# Shaping a nanobody against a pyridoxamine 5'-phosphate oxidase family protein

The target is a pyridoxamine 5'-phosphate oxidase family protein, possibly one domain of it: MTTTPMPVLEELSAAEALRLMAGVPVGRVVFTEGALPAIRPVHFVLDDGGIVFRIVGAQRLADGLHNTVVAFQTDEYQADRGDGWTVTATGHATRITDQDEIARLARQLPLPWSDRGHMFRIEPELVTGRRLTR

The starting binder is a nanobody of 121 residues: QVQLVESGGGLVQAGGSLRLSCAASGFTFSNRAMYWYRQAPGKEREWVAAIGVLGARARYADSVKGRFTISRDNAKNTVYLQMNSLKPEDTAVYYCNVPDYYGGILGPSYWGQGTQVTVSA

Predicted complex (target, then binder):
Amino acid sequence: MTTTPMPVLEELSAAEALRLMAGVPVGRVVFTEGALPAIRPVHFVLDDGGIVFRIVGAQRLADGLHNTVVAFQTDEYQADRGDGWTVTATGHATRITDQDEIARLARQLPLPWSDRGHMFRIEPELVTGRRLTR
Amino acid sequence: QVQLVESGGGLVQAGGSLRLSCAASGFTFSNRAMYWYRQAPGKEREWVAAIGVLGARARYADSVKGRFTISRDNAKNTVYLQMNSLKPEDTAVYYCNVPDYYGGILGPSYWGQGTQVTVSA
């Protein structure tokens, strides 16, 4: 038998998954655009259990995304230790239009790479995650 | 297989209270948001309340805000709906619900058989 450790792949609890997600600044929104899968990397924050992000695009993109089911994925892998994790949340995306909420949440989001965007909240309705350890 | 069983309905006078329960099995309960819907005779099923993963962010239909409270007990795989200040218009069959997802795409929902709530004037 070799002495090389076998990696262990474990399912994360929802609590562990959400904590790990909170520790990274960028995730990926996965949605359908024109009958095709689309993936947009975005900066995000967690606010009262919701995933808040800004996405740059035409008004038609924002209108099409509102009230749809999307996935949101985050991960981190440390090649030097051979470990990492991935977390996916699935739920409805809704546009945030209340100006007081936009102002409050904008202070929490990193400096945008664009001066325009549409702010959205995903309510996590299904949270799953996996961790790889050596 | 997914199973949802509602209970706690009954007949109550206006202004009264009931607490509904929904026992869930056949799936990982703690990583799912859970929902209550209701259907009055001759009407379409309507959303009433939602509770997020781990009890995060409860949400309510405008018609029940301030009167109904959704909660969950992950150790018992159970969702509750505390209904206070009941009105005759709350008369309906109440259902709990969990959406089914296949790779991030919304699939068929799972519904219980419902529990009847009747509010008399």
């Amino acid at each position: 038998m070799t002495t090389t450790p076998m990696p262990v792949l474990e399912e994360l609890s929802a609590a562990e998954a959400l904590r790990l997600m909170a520790g990274v600044p960028v995730g990926r929104v996965v949605f359908t655009e024109g009958a095709l899968p689309a993936i947009r990397p975005v900066h995000f924050v967690l606010d009262d259990g919701g995933i808040v992000f800004r996405i740059v695009g035409a008004q038609r993109l924002a209108d099409g995304l509102h009230n749809t089911v999307v996935a949101f994925q985050t991960d981190e892998y440390q090649a030097d230790r051979g470990d990492g994790w991935t977390v996916t949340a699935t739920g409805h995306a809704t546009r945030i239009t209340d100006q007081d909420e936009i102002a409050r949440l904008a202070r929490q989001l990193p400096l945008p790479w664009s001066d325009r965007g549409h702010m959205f909240r995903i309510e996590p309705e299904l949270v799953t995650g996996r961790r790889l350890t050596r | 297989q997914v199973q949802l069983v509602e209970s706690g309905g009954g007949l109550v006078q206006a202004g009264g209270s009931l607490r509904l329960s929904c026992a869930a099995s056949g799936f990982t309960f703690s990583n799912r948001a859970m929902y209550w819907y209701r259907q009055a005779p001759g009407k379409e099923r309507e959303w009433v309340a939602a509770i997020g993963v781990l009890g995060a962010r409860a949400r309510y239909a405008d018609s029940v805000k301030g009167r109904f409270t959704i909660s969950r007990d992950n150790a018992k795989n159970t969702v509750y709906l505390q209904m206070n200040s009941l009105k005759p218009e709350d008369t309906a069959v109440y259902y709990c619900n969990v959406p089914d997802y296949y790779g991030g795409i919304l699939g068929p929902s799972y519904w219980g058989q419902g529990t009847q709530v009747t509010v008399s004037a």

Numbering runs sequentially along each chain, with no antibody scheme. Every structure here is a model, and every verdict on binding is a prediction drawn from the modelled interface, not a measurement.

The site centres on the target strand from Glu125 to Thr128, which pairs with the CDR1 backbone at binder Asn31 and Ala33. On one side, CDR2 meets the target's helical Ala14 and Ala15 and its loop residue Glu123. On the other, CDR3 lies against target Val69, Thr90 and Leu126. Each candidate is compared with the reference, the best design so far.

## 1. Position 107

Leucine in place of Gly107, in CDR3, is predicted to be neutral. Neither residue makes a lasting contact with the target, so the added hydrophobic bulk seems to have nothing to bury against. The starting design remains the reference.

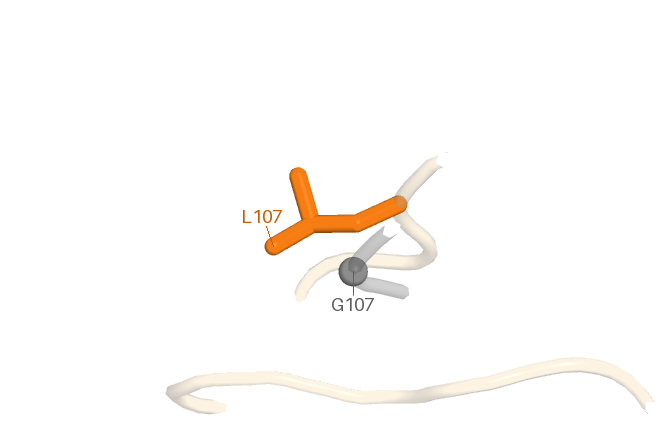
Leucine (orange) replaces Gly107 (gray), with no target residue, blue in these close-ups, near enough to be drawn. Throughout, dashed lines are the polar contacts of just the one model drawn; the text goes by what most predictions agree on, which may be fewer bonds.

## 2. Position 99

With lysine in place of Pro99, in CDR3, the candidate is expected to be a stronger binder. The contacts do not explain this: neither residue steadily engages the target, and binder Tyr35 loses its hydrogen bond to target Glu125. Removing proline's backbone constraint, or adding positive charge near an acidic site, may help. This candidate becomes the reference.

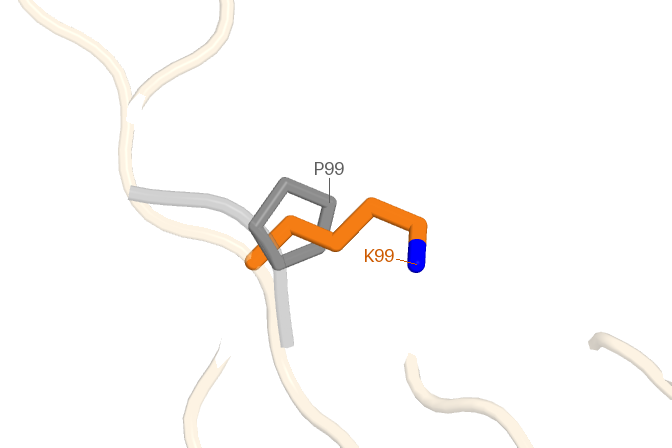
Lysine in place of Pro99, with no target residue close enough to show.

## 3. Position 32

The next candidate has lysine in place of Arg32, in CDR1, and the change is predicted to be neutral. Both side chains lie against target Leu126. A leucine offers no partner for a charge, so the contact probably uses the hydrocarbon stem they share. Arginine stays.

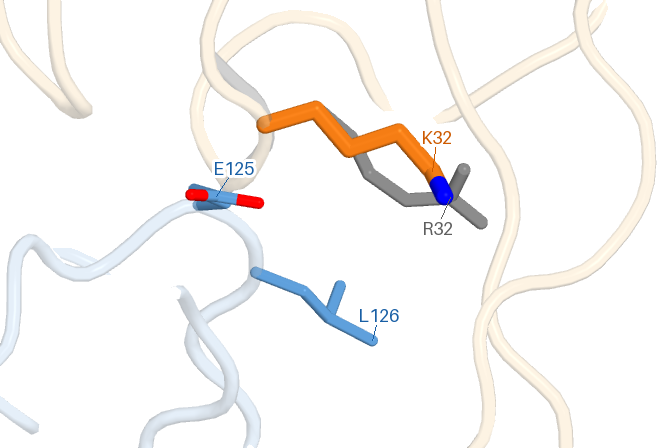
Lysine in place of Arg32, beside target Glu125 and Leu126.

## 4. Position 101

Methionine in place of Tyr101, in CDR3, is predicted to be strongly deleterious. Tyrosine rests on target Val69, Thr90, Glu125 and Leu126 and hydrogen-bonds to Glu125. Methionine reaches the same residues, plus Gly91, but gives up both the ring and the hydrogen bond. A flexible chain probably fills this surface less well than a flat, rigid ring. The reference keeps its tyrosine.

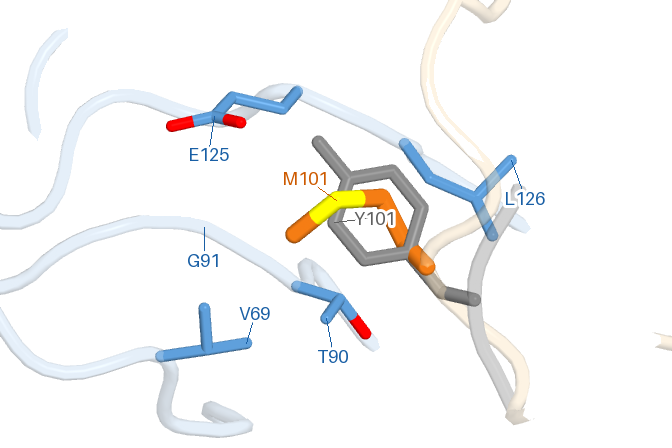
Methionine in place of Tyr101, among target Val69, Thr90, Gly91, Glu125 and Leu126.

## 5. Position 106

Phenylalanine in place of Leu106, in CDR3, gives what is expected to be a much weaker binder. Leucine sits against target Val69, whereas the candidate cannot be placed on the target with any confidence. The ring may be too bulky for this spot, though no reliable structure shows it. Leucine is retained.

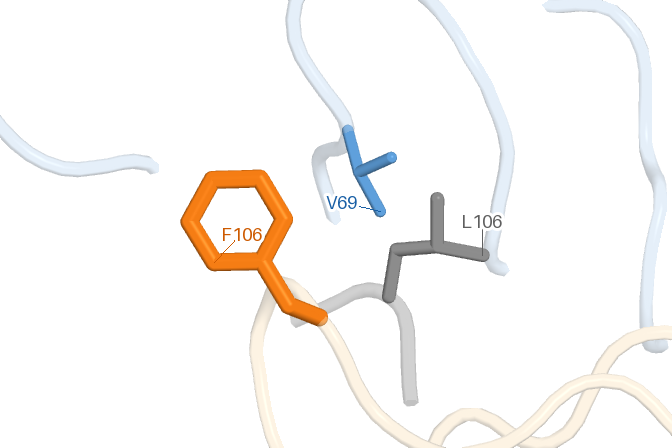
Phenylalanine in place of Leu106, near target Val69, with the candidate laid onto the earlier design's pose.

## 6. Position 104

Placing isoleucine where CDR3 has Gly104 is predicted to be beneficial. Glycine only grazes target Val69, Val70 and Thr90. Isoleucine settles against Val30, Phe31, Thr32, Val70 and Ala71, a largely nonpolar patch formed by the target's strands. Burying that surface under a branched hydrophobic side chain is the likely source of the gain. The change enters the reference.

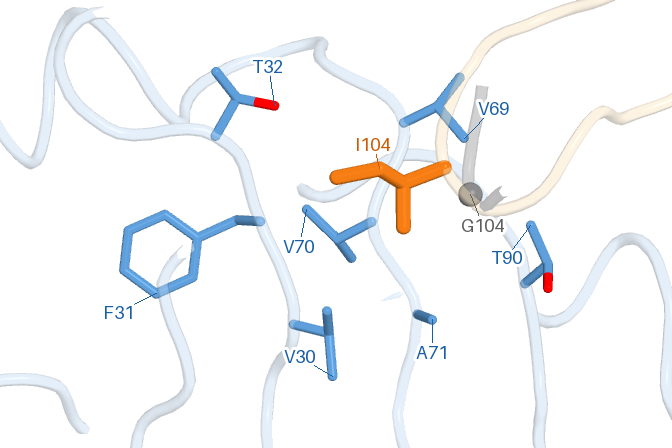
Isoleucine in place of Gly104, with target Val30, Phe31, Thr32, Val69, Val70, Ala71 and Thr90.

## 7. Positions 32, 52, 56 and 101

This candidate combines tyrosine in place of Arg32, serine in place of Gly52, isoleucine in place of Ala56 and phenylalanine in place of Tyr101. It is expected to be a stronger binder and becomes the reference.

Tyr32 keeps the contact with target Leu126. In CDR2, Ser52 brushes target Glu123, while Ile56 loses alanine's faint contact with Asp48 and Gly49. Phe101 covers the same surface as tyrosine without hydrogen-bonding to Glu125, which suggests that the ring matters more than the hydroxyl.

Elsewhere, binder Tyr35 regains its hydrogen bond to Glu125, and Arg57 forms a salt bridge with Asp48. Binder Asn31 loses its side-chain hydrogen bond to the Val127 backbone, Val53 its packing on Glu125, and Arg59 its packing on Glu123. No single change can be given the credit.

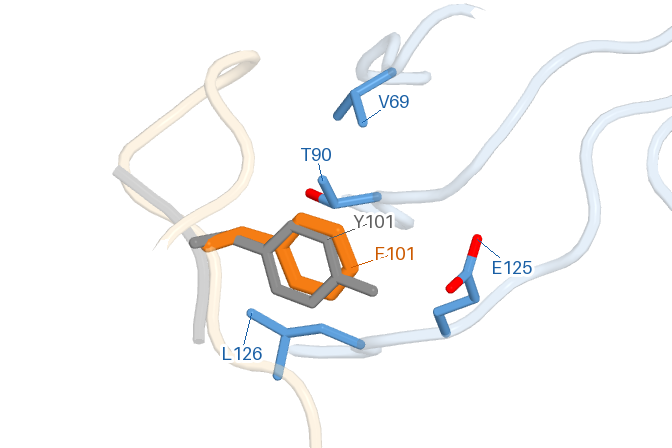
Phenylalanine in place of Tyr101, with target Val69, Thr90, Glu125 and Leu126.

## 8. Position 103

Leucine in place of Gly103, in CDR3, is predicted to be severely deleterious. Glycine lightly touches target Val69 and Thr90, but leucine finds no stable contact, and neighbouring Ile104 comes away from target Val30, Phe31 and Val70. Glycine's small size or backbone freedom probably lets the loop seat Ile104. Gly103 stays.

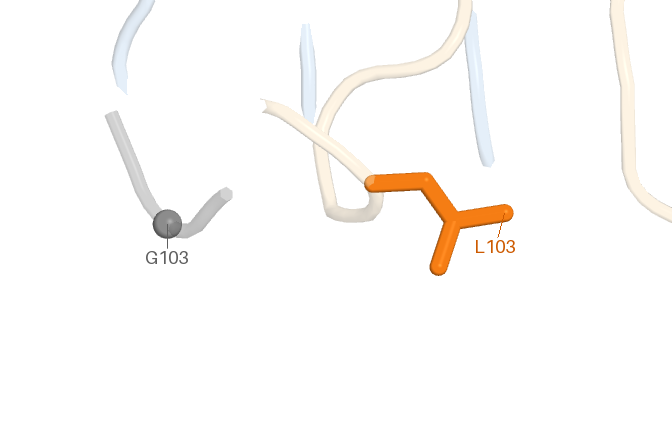
Leucine in place of Gly103, with the old binder laid onto the new pose and no target residue near enough to draw.

## 9. Position 31

With proline in place of Asn31, in CDR1, a weaker binder is expected. The backbone hydrogen bond to target Val127 survives, so the contacts offer no clear explanation. Proline restricts the backbone and may fit less comfortably where the two chains pair. The reference is unchanged.

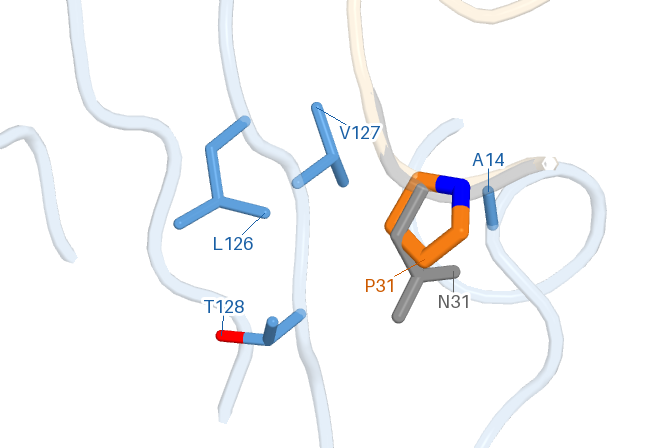
Proline in place of Asn31, near target Ala14, Leu126, Val127 and Thr128.

## 10. Position 57

Histidine in place of Arg57, in CDR2, is predicted to be neutral. Arginine forms salt bridges with target Asp48 and Glu123, but also lies near the like charge of target Arg121. Histidine hydrogen-bonds to Asp48 and rests against Asp48 and Gly49. Binder Arg59 then takes over both the Glu123 salt bridge and the proximity to Arg121, which may explain the even trade. Arg57 is kept.

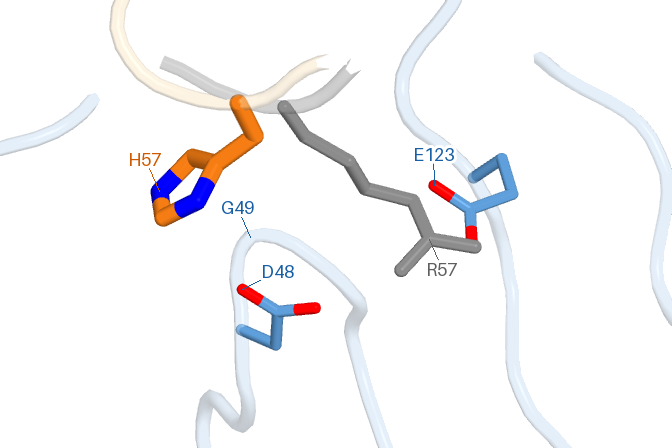
Histidine in place of Arg57, with target Asp48, Gly49 and Glu123.

## 11. Position 104

For leucine in place of Ile104, the predicted effect is deleterious. Leucine still meets target Val30, Phe31, Val70 and Ala71 but misses Thr32, while binder Arg57 gains packing on Asp48. The two side chains are isomers, so shape is the likely difference: isoleucine branches closer to the backbone and seems to fit this patch better. It remains in the reference.

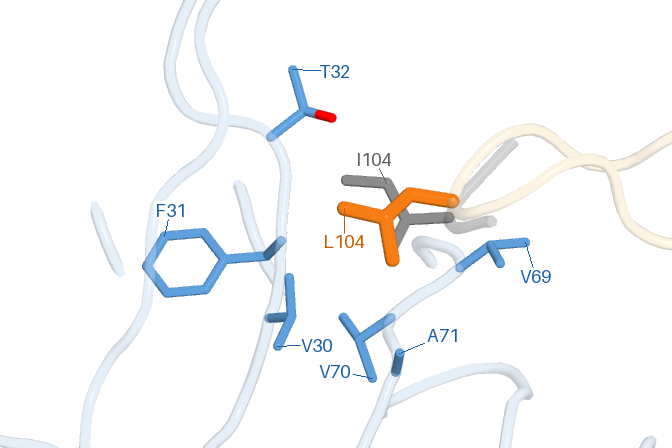
Leucine in place of Ile104, with target Val30, Phe31, Thr32, Val69, Val70 and Ala71.

## 12. Positions 30, 100, 102 and 107

Glycine in place of Ser30, asparagine in place of Asp100, arginine in place of Tyr102 and leucine in place of Gly107 are together predicted to be beneficial.

Gly30, in CDR1, skims target Ala14 as serine does. None of the new CDR3 residues steadily touches the target, and aspartate's faint contact with Leu126 disappears. Binder Leu106 regains its packing on Val69, while Ile104 loses Val30. These shifts do not clearly explain the gain. The more positive loop may suit the acidic site, but that is an inference about the group. The whole set is carried forward.

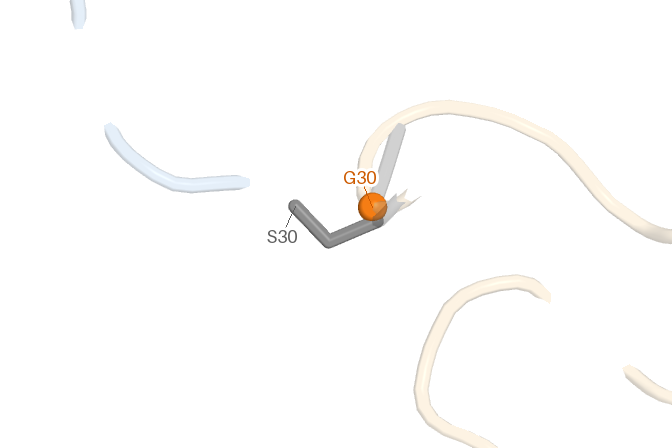
Glycine in place of Ser30, with no target residue within drawing distance.

## 13. Position 52

Restoring glycine in place of Ser52 is predicted to be neutral. The slight contact with target Glu123 goes, and binder Val53 gains one with Ala14. The serine therefore seems to contribute little in this setting, although the reference keeps it.

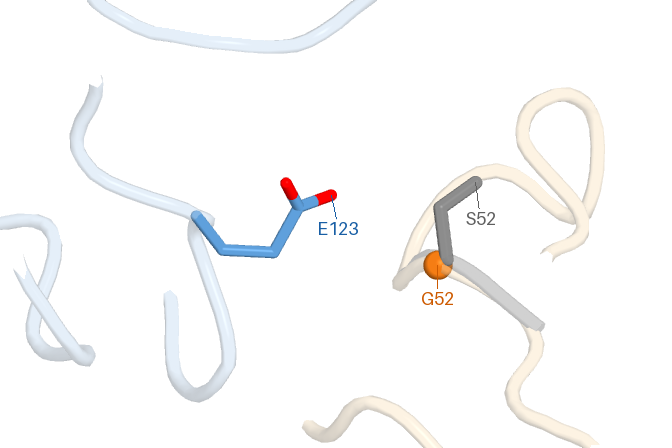
Glycine in place of Ser52, beside target Glu123.

## 14. Position 59

A candidate with methionine in place of Arg59, in CDR2, is expected to bind about as well as the reference. Either residue only just reaches target Glu123. With binder Arg57 already supplying that salt bridge, a further charge appears dispensable. The change is not adopted.

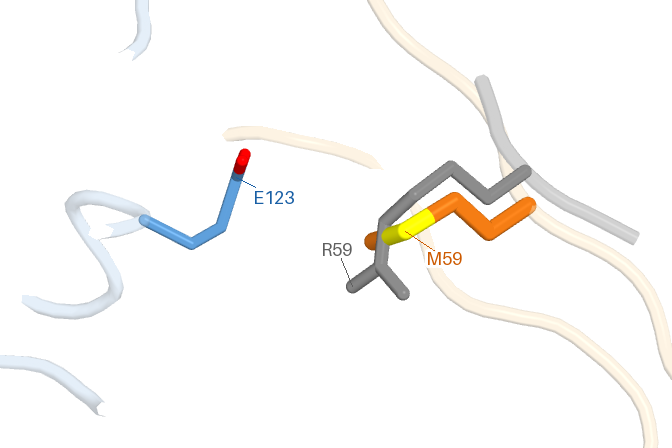
Methionine in place of Arg59, beside target Glu123.

## 15. Positions 30, 31, 57 and 101

Here arginine in place of Gly30, arginine in place of Asn31, proline in place of Arg57 and tyrosine in place of Phe101 come together. The candidate is expected to be a far weaker binder.

Both new arginines form salt bridges with target Glu11. Arg31 keeps the backbone bond to Val127 but packs against Thr128 instead of Val127. Pro57 rests on Asp48, giving up the salt bridges to Asp48 and Glu123. Tyr101 again hydrogen-bonds to Glu125. Elsewhere, binder Arg59 gains a salt bridge and a hydrogen bond to Asp48, and Val53 meets Ala14.

The lost Arg57 contacts or a proline-stiffened CDR2 could be responsible, but the changes cannot be separated. New polar contacts alone do not ensure a better prediction, and the reference stands.

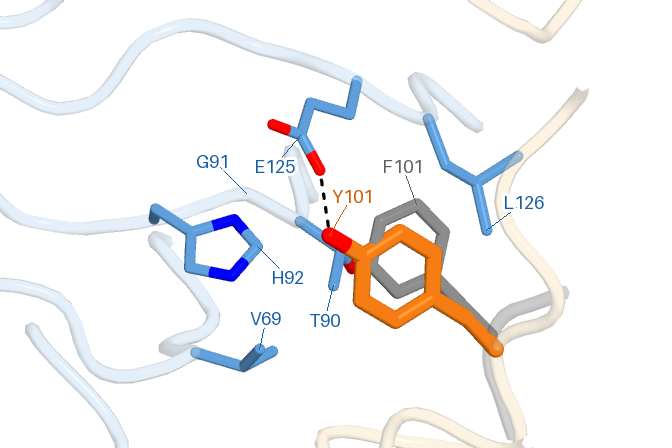
Tyrosine in place of Phe101, with target Val69, Thr90, Gly91, His92, Glu125 and Leu126.

## What this target wants from a binder

The best design is candidate 12: QVQLVESGGGLVQAGGSLRLSCAASGFTFGNYAMYWYRQAPGKEREWVAAISVLGIRARYADSVKGRFTISRDNAKNTVYLQMNSLKPEDTAVYYCNVKNFRGIILLPSYWGQGTQVTVSA

It carries the changes from candidates 2, 6, 7 and 12. It is expected to be a much stronger binder than the starting design, and its interface is modelled with confidence.

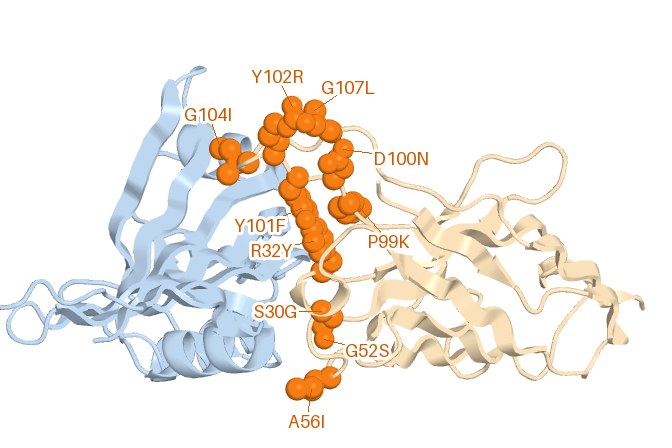
The final complex, with the target pale blue, the binder pale orange and side chains that differ from the start as orange spheres.

The predictions favor a CDR1 backbone paired with the target strand, binder Asn31 with Val127 and Ala33 with Glu125. Target Glu125 also accepts a hydrogen bond from binder Tyr35 and, in the final model, a salt bridge from Lys99. Binder position 32 covers Leu126 and tolerates several large side chains.

In CDR3, they favor an aromatic ring at 101 over target Val69, Thr90 and Leu126, glycine at 103, isoleucine at 104 against Phe31, Val69, Val70 and Ala71, and leucine at 106 against Val69. In CDR2, hydrophobic Val53 meets target Glu125 and Val127, Leu54 covers Ala14, Ala15 and Leu18, and either arginine or histidine at 57 engages Asp48.

They argue against methionine at binder position 101, leucine at 103 or 104, phenylalanine at 106 and proline at 31. Above all, the predictions favor a CDR3 whose side chains match the shape of the target's nonpolar surface, since hydrophobicity alone is not enough.